# Reading a nanobody interface on UPF0342 protein GX532_01655

The nanobody studied here covers a mostly helical surface of UPF0342 protein GX532_01655 from Bacillota, where aromatic and aliphatic side chains lie among polar and charged ones. All structures and binding changes below are computed, and none has been checked by measurement.

Target sequence (possibly a single domain): MIYDQAHKLARAIRASSEYRDLKAAQKQLEKNEESQKVLHDFQAKQFEIQTLQMLGQEVSLEKKEEFEKMSEVLQFHPTVQDYLQAEYRMIKIMGDIQKIITDALGLDRFEVEE

Starting binder: QVQLVESGGGVVQTGDSLMLSCTVSGHTLNIHIAGWFRQTPRKQREFVAAISLSGGRTIYGNSVKGRFTVSRDNAKNMVYLRMNSLKPEDTAVYFCAVSELPVRPTEPEEDYDYWGQGTQVTVSS

A model of the two together, with the target as the first chain:
Amino acid sequence: MIYDQAHKLARAIRASSEYRDLKAAQKQLEKNEESQKVLHDFQAKQFEIQTLQMLGQEVSLEKKEEFEKMSEVLQFHPTVQDYLQAEYRMIKIMGDIQKIITDALGLDRFEVEE
Amino acid sequence: QVQLVESGGGVVQTGDSLMLSCTVSGHTLNIHIAGWFRQTPRKQREFVAAISLSGGRTIYGNSVKGRFTVSRDNAKNMVYLRMNSLKPEDTAVYFCAVSELPVRPTEPEEDYDYWGQGTQVTVSS
């Protein structure tokens, strides 16, 4: 019963424009090694900055400026931008689905406070 | 996690200029896009303008292009909307919004993660 509905949901997600856009963006990235490197470098820097923030450490002005310049370079790599946009939108859908389920069940006490 | 506070709204006359400000606080390094939207009682929320915080790329709604300018001051975590040549049709509650979407300015409100409370702008005849 529950698992039949879960499979129906998975098929609906797989049929979505968000999933299609993500798969299309992945295929274009596979064709371009320069874009793959740009994506990896951007995501690595993003992760570094996020980690510093989680540890309560300040991100230096130098590191902020470096990230800003790296972000500007993305404008010359539409394949990377398409991938990042598609990834963002897919993550938002999954979060929306989680919220729908959580709201329906009244599971507010599982929210993490910081 | 991120808080936004708009300021600068008020009552002005047709043809006047006004500048709105949005203060962005909290975990701001993951914020890449800032946008402005507006709401009237009779219409759905309308896209006004957006700016990429790195590189300063901008996009504008058709009804405001050429009259409004969006800008940012990253050192102060501020986003601005300068509204020139105001018309009665510009009367609305204006909302600041920000997005974790990397780099590309975006119009759909679904792409914005955090929203301010809004500030009223009223343009009289």
């Amino acid at each position: 019963m529950i698992y039949d509905q879960a499979h129906k949901l998975a098929r609906a997600i797989r049929a979505s424009s968000e999933y299609r856009d993500l798969k299309a963006a992945q295929k274009q990235l596979e064709k371009n090694e320069e874009s793959q490197k740009v994506l990896h470098d951007f995501q690595a820097k993003q992760f570094e900055i996020q980690t510093l923030q989680m540890l309560g450490q300040e991100v230096s002005l130098e590191k902020k400026e470096e990230f800003e310049k790296m972000s500007e370079v993305l404008q010359f790599h539409p394949t990377v931008q398409d991938y990042l946009q598609a990834e963002y939108r897919m993550i938002k859908i999954m979060g929306d689905i989680q919220k729908i389920i959580t709201d329906a069940l009244g599971l507010d006490r599982f929210e993490v406070e910081e | 996690q991120v808080q936004l506070v708009e300021s600068g709204g008020g009552v002005v006359q047709t043809g006047d200029s006004l500048m709105l400000s949005c203060t962005v606080s909290g975990h701001t390094l993951n914020i890449h896009i800032a946008g402005w939207f507006r709401q009237t009682p009779r219409k759905q929320r309308e896209f006004v303008a957006a700016i990429s915080l790195s590189g300063g790329r901008t996009i504008y709604g058709n009804s405001v292009k050429g009259r409004f300018t969006v800008s940012r001051d990253n050192a102060k975590n501020m986003v601005y909307l300068r509204m020139n040549s105001l018309k009665p049709e510009d009367t609305a509650v204006y909302f600041c919004a920000v997005s974790e979407l990397p780099v590309r300015p975006t119009e759909p409100e679904e792409d914005y993660d955090y929203w301010g409370q809004g500030t009223q702008v009223t343009v009289s005849s």

Numbering runs sequentially along each chain, without an antibody scheme. Every substitution is made in the binder's best design so far, called the reference, and is discarded unless stated otherwise.

## Design 1: D111V and Y112M

In CDR3, D111 forms a salt bridge with target R89 and lies against target Y88, hydrogen-bonding to it through backbone. Y112 only grazes target Y88 and K92. With D111V and Y112M, is predicted binding tightened or loosened?

Result: Greatly loosened, by the look of it. The model cannot place this binder reliably. Valine cannot pair with arginine, a plausible cost, but Y112M may also contribute.

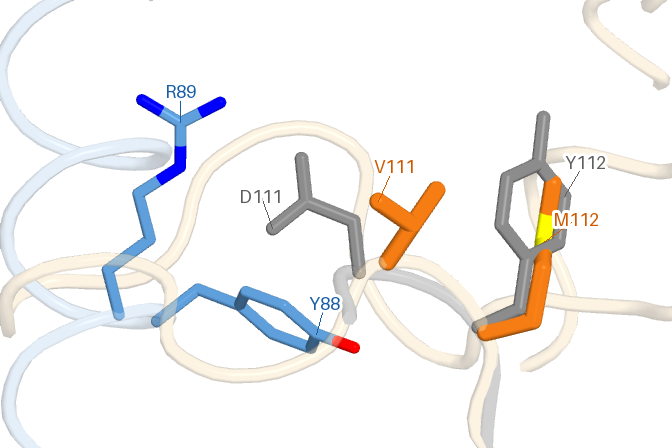
D111V and Y112M overlaid on the reference pose near target Y88 and R89, with old side chains gray, new ones orange and target residues blue. Here and below, any dashes link polar atoms that lie close in one sampled model; some don't hold up in repeat predictions, and the text doesn't count them.

## Design 2: V103S

V103 in CDR3 rests against target L74 and Q81. How does V103S stack up against the reference on predicted binding?

Result: Ahead of it. S103 hydrogen-bonds to the backbone of target Q81, and binder S54 gains contact with target E72. A small hydroxyl side chain seems to suit this spot because it can reach the helix backbone. V103S is carried into the reference.

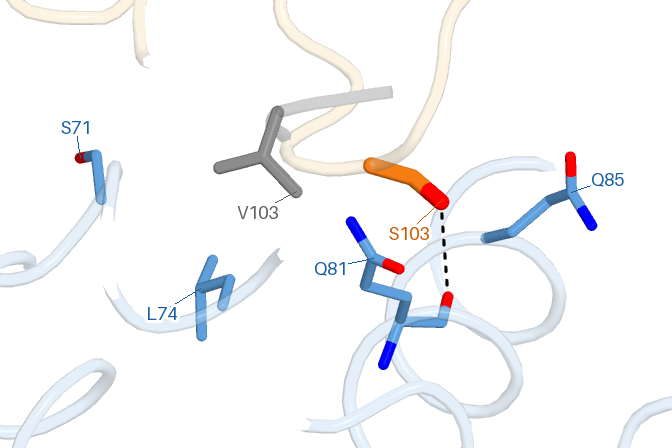
V103S with target S71, L74, Q81 and Q85.

## Design 3: N30S and L101F

N30 in CDR1 hydrogen-bonds to target Q53, while L101 in CDR3 lies against target Q85 and Y88. How does computed binding shift, if at all, with N30S and L101F?

Result: It shifts sharply downward. S30 makes no lasting contact, while F101 keeps leucine's partners. Binder L29 leaves target I49, S54 leaves target S71, and S103 loses its hydrogen bond. Serine may be too short, or the ring may displace the loops.

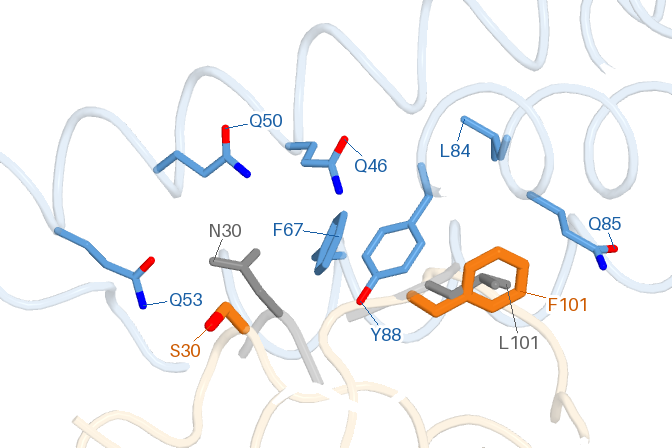
N30S and L101F with target Q53, Q85 and Y88.

## Design 4: S99R and S103R

These CDR3 serines hydrogen-bond to the target, S99 to Y88 and S103 to the Q81 backbone. Is predicted binding preserved with S99R and S103R?

Result: No, it is greatly reduced. No dependable binding arrangement emerges. Long, charged arginines probably crowd sites that accommodate serine, though either could be responsible.

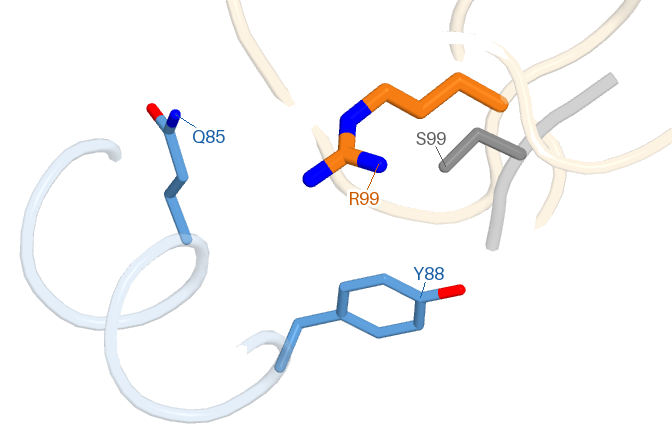
S99R with target Q85 and Y88.

## Design 5: R57K and L101Y

R57 in CDR2 only brushes target Q75 and Q81, and L101 sits against target Q85 and Y88. Are R57K and L101Y likely to strengthen binding?

Result: No, they are predicted to weaken it greatly. K57 has no stable partner, and Y101 retains target Y88 but loses Q85. Binder L29 gains target F67, while D111 no longer rests against target Y88. The larger ring may disturb that neighborhood, although its effect is not isolated.

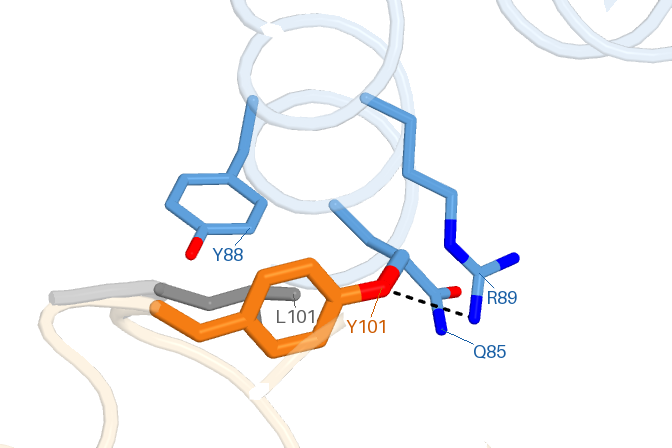
L101Y with target Q85, Y88 and R89.

## Design 6: N30T and S99L

N30 hydrogen-bonds to target Q53, and S99 to target Y88. What are N30T and S99L likely to do to binding?

Result: Diminish it severely, the model predicts. The binder's placement becomes uncertain. Leucine has no hydroxyl to offer the tyrosine, and threonine has less reach than asparagine, so both hydrogen bonds may be at risk.

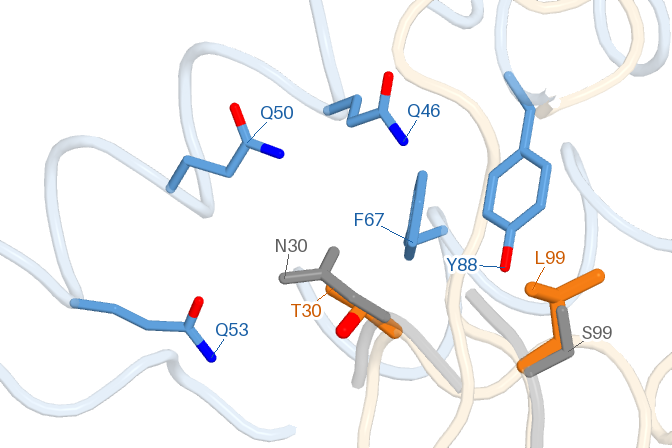
N30T and S99L overlaid on the reference pose near target Q53 and Y88.

## Design 7: E110D and D113E

In CDR3, E110 makes a backbone hydrogen bond with target K92. D113 forms a salt bridge with that lysine and both touches and hydrogen-bonds to target Y88. Do E110D and D113E tighten or loosen modelled binding?

Result: They appear to loosen it. D110 merely grazes target K92, and E113 keeps its contacts with target Y88 but loses the salt bridge. Charge is unchanged, so side-chain length probably matters around this lysine.

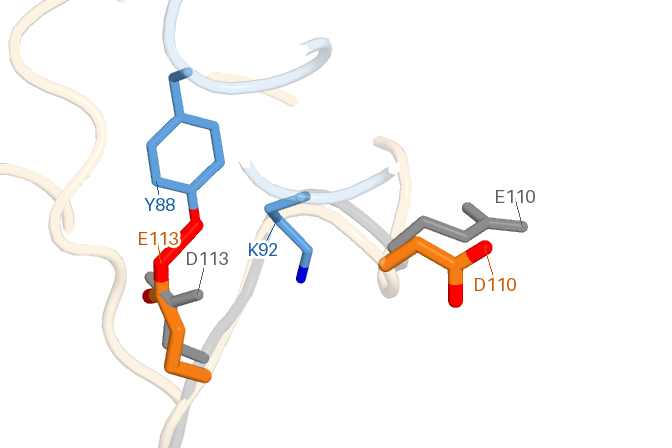
E110D and D113E with target Y88 and K92.

## Design 8: S103V and D111E

S103 hydrogen-bonds to the target Q81 backbone, and D111 engages target Y88 and R89. How does the S103V and D111E variant compare with the reference on predicted binding?

Result: Far behind it. The model finds no trustworthy fit. Valine removes the hydroxyl that accompanied the gain in design 2, and the longer glutamate may misalign the salt bridge.

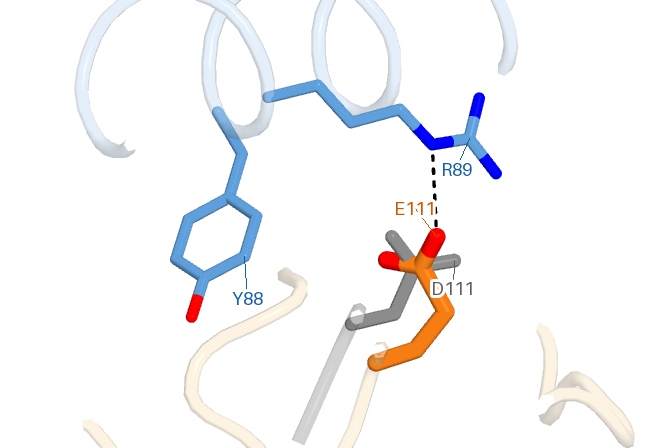
D111E with target Y88 and R89.

## Design 9: N30H and S103Y

N30 hydrogen-bonds to target Q53, and S103 to the backbone of target Q81. Which way, if any, does computed binding move with N30H and S103Y?

Result: Steeply downward. The complex cannot be modelled with confidence. Both replacements can form hydrogen bonds, but their rings would put the polar atoms in different places, and either may fit poorly.

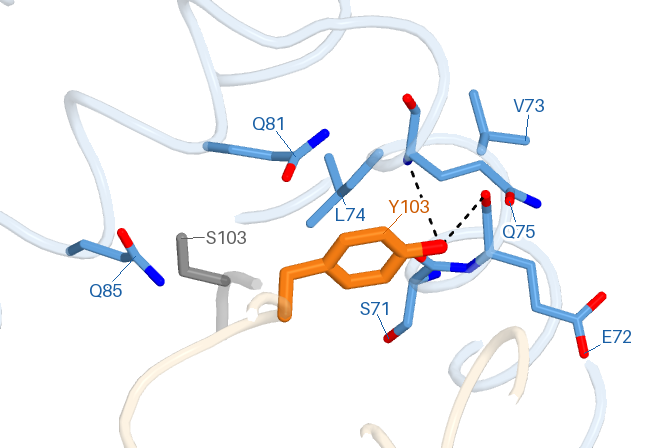
S103Y with target L74, Q75, Q81 and Q85.

## Design 10: E100L and R104N

In CDR3, E100 has only slight contact with target Y88. R104 hydrogen-bonds to target Q81 and forms a salt bridge with target D82. Is modelled binding preserved with E100L and R104N?

Result: No, it is much reduced. No reliable complex is predicted. Asparagine lacks arginine's reach and charge, a likely cost beside the aspartate, though E100L could share the blame.

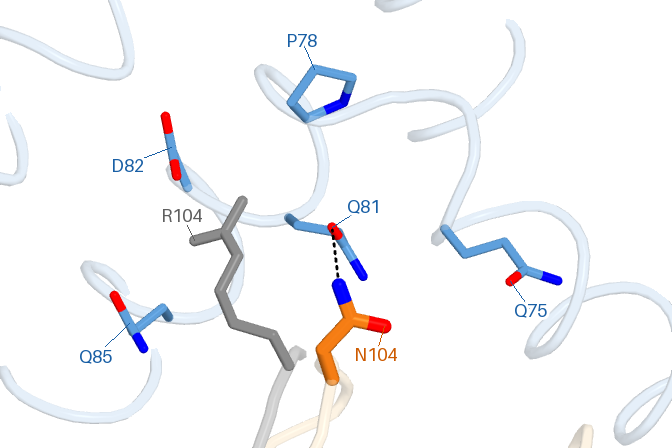
R104N with target P78, Q81 and D82.

## Design 11: S54R and S99F

S54 in CDR2 sits against target S71 and E72, and S99 hydrogen-bonds to target Y88. Are S54R and S99F likely to strengthen binding?

Result: No, the prediction is much weaker binding. The binder has no well-defined position. Arginine might in principle pair with target E72, but both substitutions add considerable bulk where there may be little room.

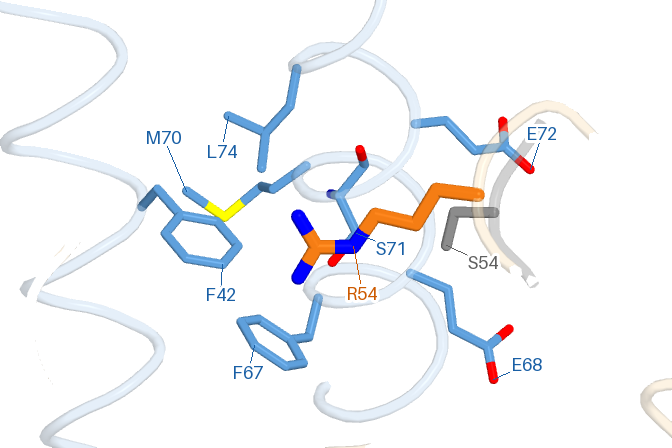
S54R overlaid on the reference pose near target E68, S71 and E72.

## Design 12: G55N and R57G

In CDR2, G55 skims target E72 and Q75, and R57 skims target Q75 and Q81. What are G55N and R57G likely to do to binding?

Result: Enhance it, the model predicts. N55 settles against target Q75, while G57 makes no lasting contact. Binder L29 gains target F67, and S54 loses target E72. The new amide contact may help, as may shedding a little-used arginine, but the two cannot be separated. Both substitutions join V103S in the reference.

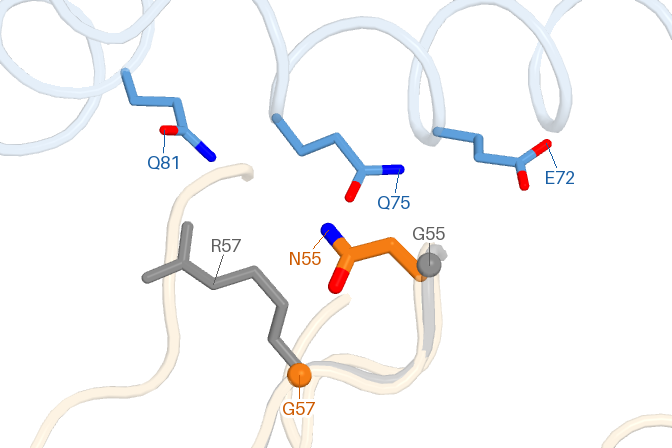
G55N and R57G with target E72, Q75 and Q81.

## Design 13: P102Y

P102 in CDR3 nestles against the hydrophobic target residues F42 and L84. With P102Y, is predicted binding tightened or loosened?

Result: Much loosened, it seems. Y102 keeps target F42 but trades L84 for L74. Binder L29 loses target F67, and T106 loses a hydrogen bond to target R89. Proline's compact shape and constrained backbone probably help seat the loop.

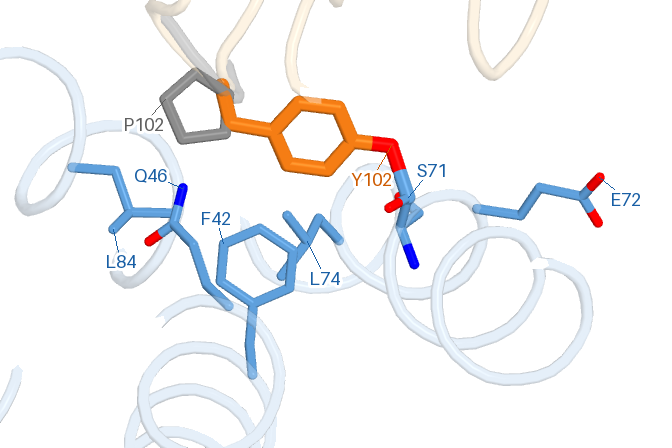
P102Y with target F42, L74 and L84.

## Design 14: H27N and L101F

H27 in CDR1 lightly touches target Q53, and L101 lies against target Q85 and Y88. How does the H27N and L101F variant stack up against the reference on computed binding?

Result: Far behind it. N27 gains a hydrogen bond to target Q53 and F101 adds target R89, but binder D111 stops resting against target Y88. Extra contacts do not guarantee a better prediction. Every design with a ring at 101 fares badly, suggesting crowding, although each carries a second substitution.

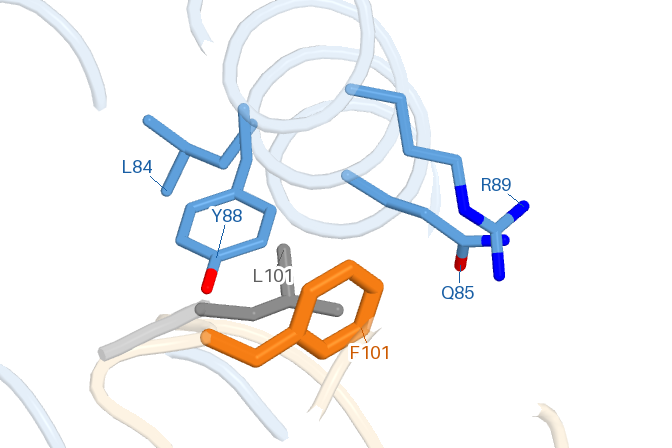
L101F with target Q85, Y88 and R89.

## Design 15: P102T

P102 rests on target F42 and L84. How does predicted binding shift, if at all, with P102T?

Result: It shifts far downward. The model cannot settle on a placement. Threonine is close to proline in size, so bulk alone is an unlikely explanation. Like tyrosine, it adds a polar group and gives up proline's backbone constraint.

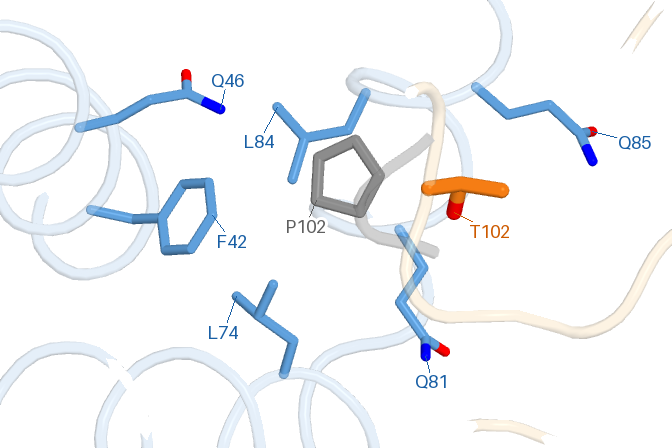
P102T overlaid on the reference pose near target F42 and L84.

## Design 16: Y112F

Y112 in CDR3 makes only glancing contact with target Y88 and K92. Is computed binding preserved with Y112F?

Result: No, it is greatly reduced. F112 has no steady target partner. Binder S103 gains packing with target Q81, but N30 and S99 lose their hydrogen bonds and N55 leaves target Q75. The residue's own contacts do not explain this; its hydroxyl may support the loop's shape.

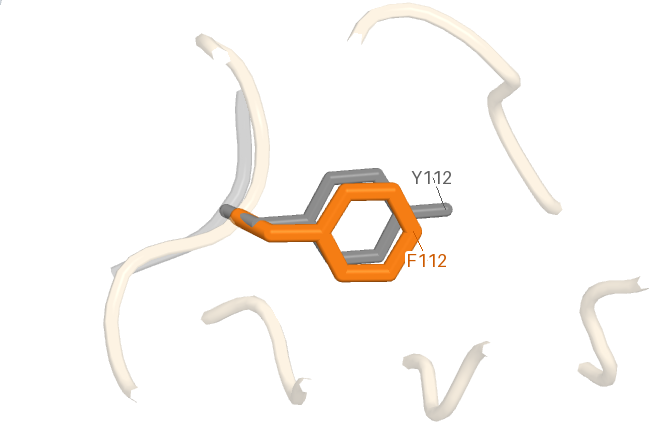
Y112F, with no target residue near enough to be drawn.

## Design 17: S103V

S103 hydrogen-bonds to the backbone of target Q81. Is S103V alone likely to strengthen binding?

Result: No, it is predicted to weaken it greatly. V103 lies against target Q81 and L84 without that hydrogen bond, and binder S99 loses its bond to target Y88. As in design 2, nonpolar contact seems a poor substitute for serine's hydroxyl.

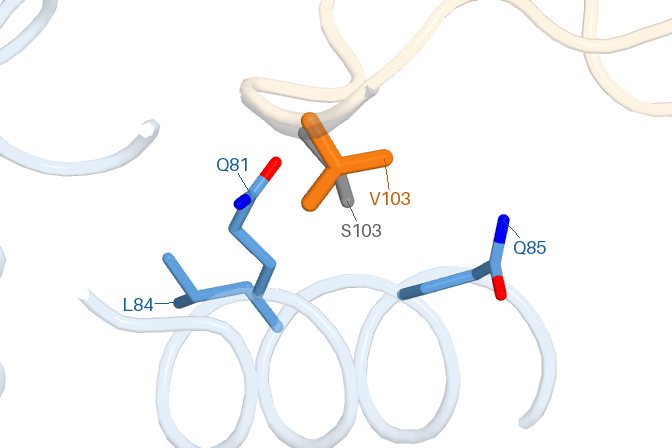
S103V with target Q81, L84 and Q85.

## Design 18: R104H

R104 lies along target Q81, hydrogen-bonds to it and forms a salt bridge with target D82. What is R104H likely to do to binding?

Result: Diminish it greatly, by prediction. No credible bound arrangement is found. Histidine, like the asparagine in design 10, is shorter and usually uncharged, so it probably cannot sustain the salt bridge.

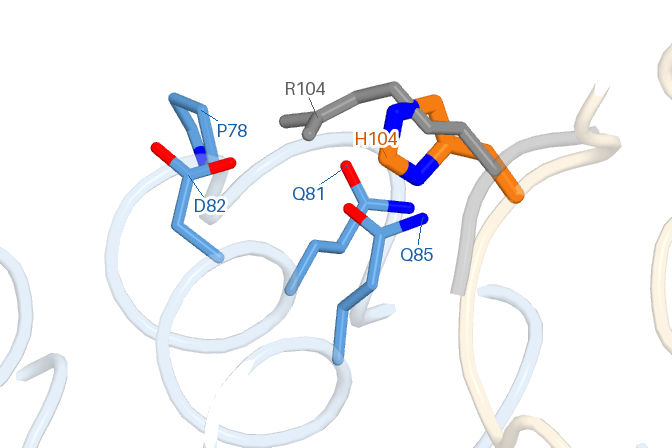
R104H with target P78, Q81 and D82.

## The best design and what the target wants

The best design is design 12, carrying G55N, R57G and V103S. It is predicted to bind far better than the starting binder, with a confidently modelled interface.

Final sequence: QVQLVESGGGVVQTGDSLMLSCTVSGHTLNIHIAGWFRQTPRKQREFVAAISLSNGGTIYGNSVKGRFTVSRDNAKNMVYLRMNSLKPEDTAVYFCAVSELPSRPTEPEEDYDYWGQGTQVTVSS

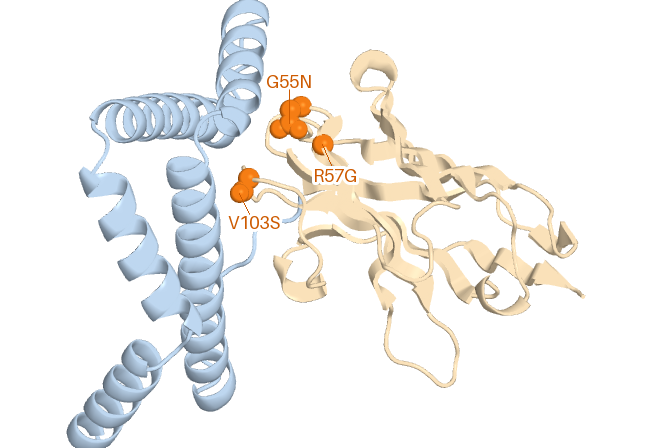
The whole final complex, with the target pale blue, the binder pale orange and side chains that differ from the start as orange spheres.

CDR3 carries most of the interface. Single substitutions give the clearest evidence: the predictions favor proline at 102 against target F42 and L84, serine at 103 for the target Q81 backbone, and long, positive arginine at 104 for target D82. They also favor tyrosine at 112, despite its scant direct contact.

Paired substitutions suggest keeping small, polar S99 and aliphatic L101 beside target Y88, along with acidic E110, D111 and D113 at their present lengths around target Y88, R89 and K92. In CDR1, L29 and H32 cover target F67, and N30 offers an amide to target Q53. In CDR2, small S54 meets target S71, and the predictions favor N55 against target Q75 together with G57.

The predictions argue against bulky replacements at binder positions 99 and 101 to 103, against removing the charges that face target D82 and R89, and against assuming that a chemically similar residue will fit equally well.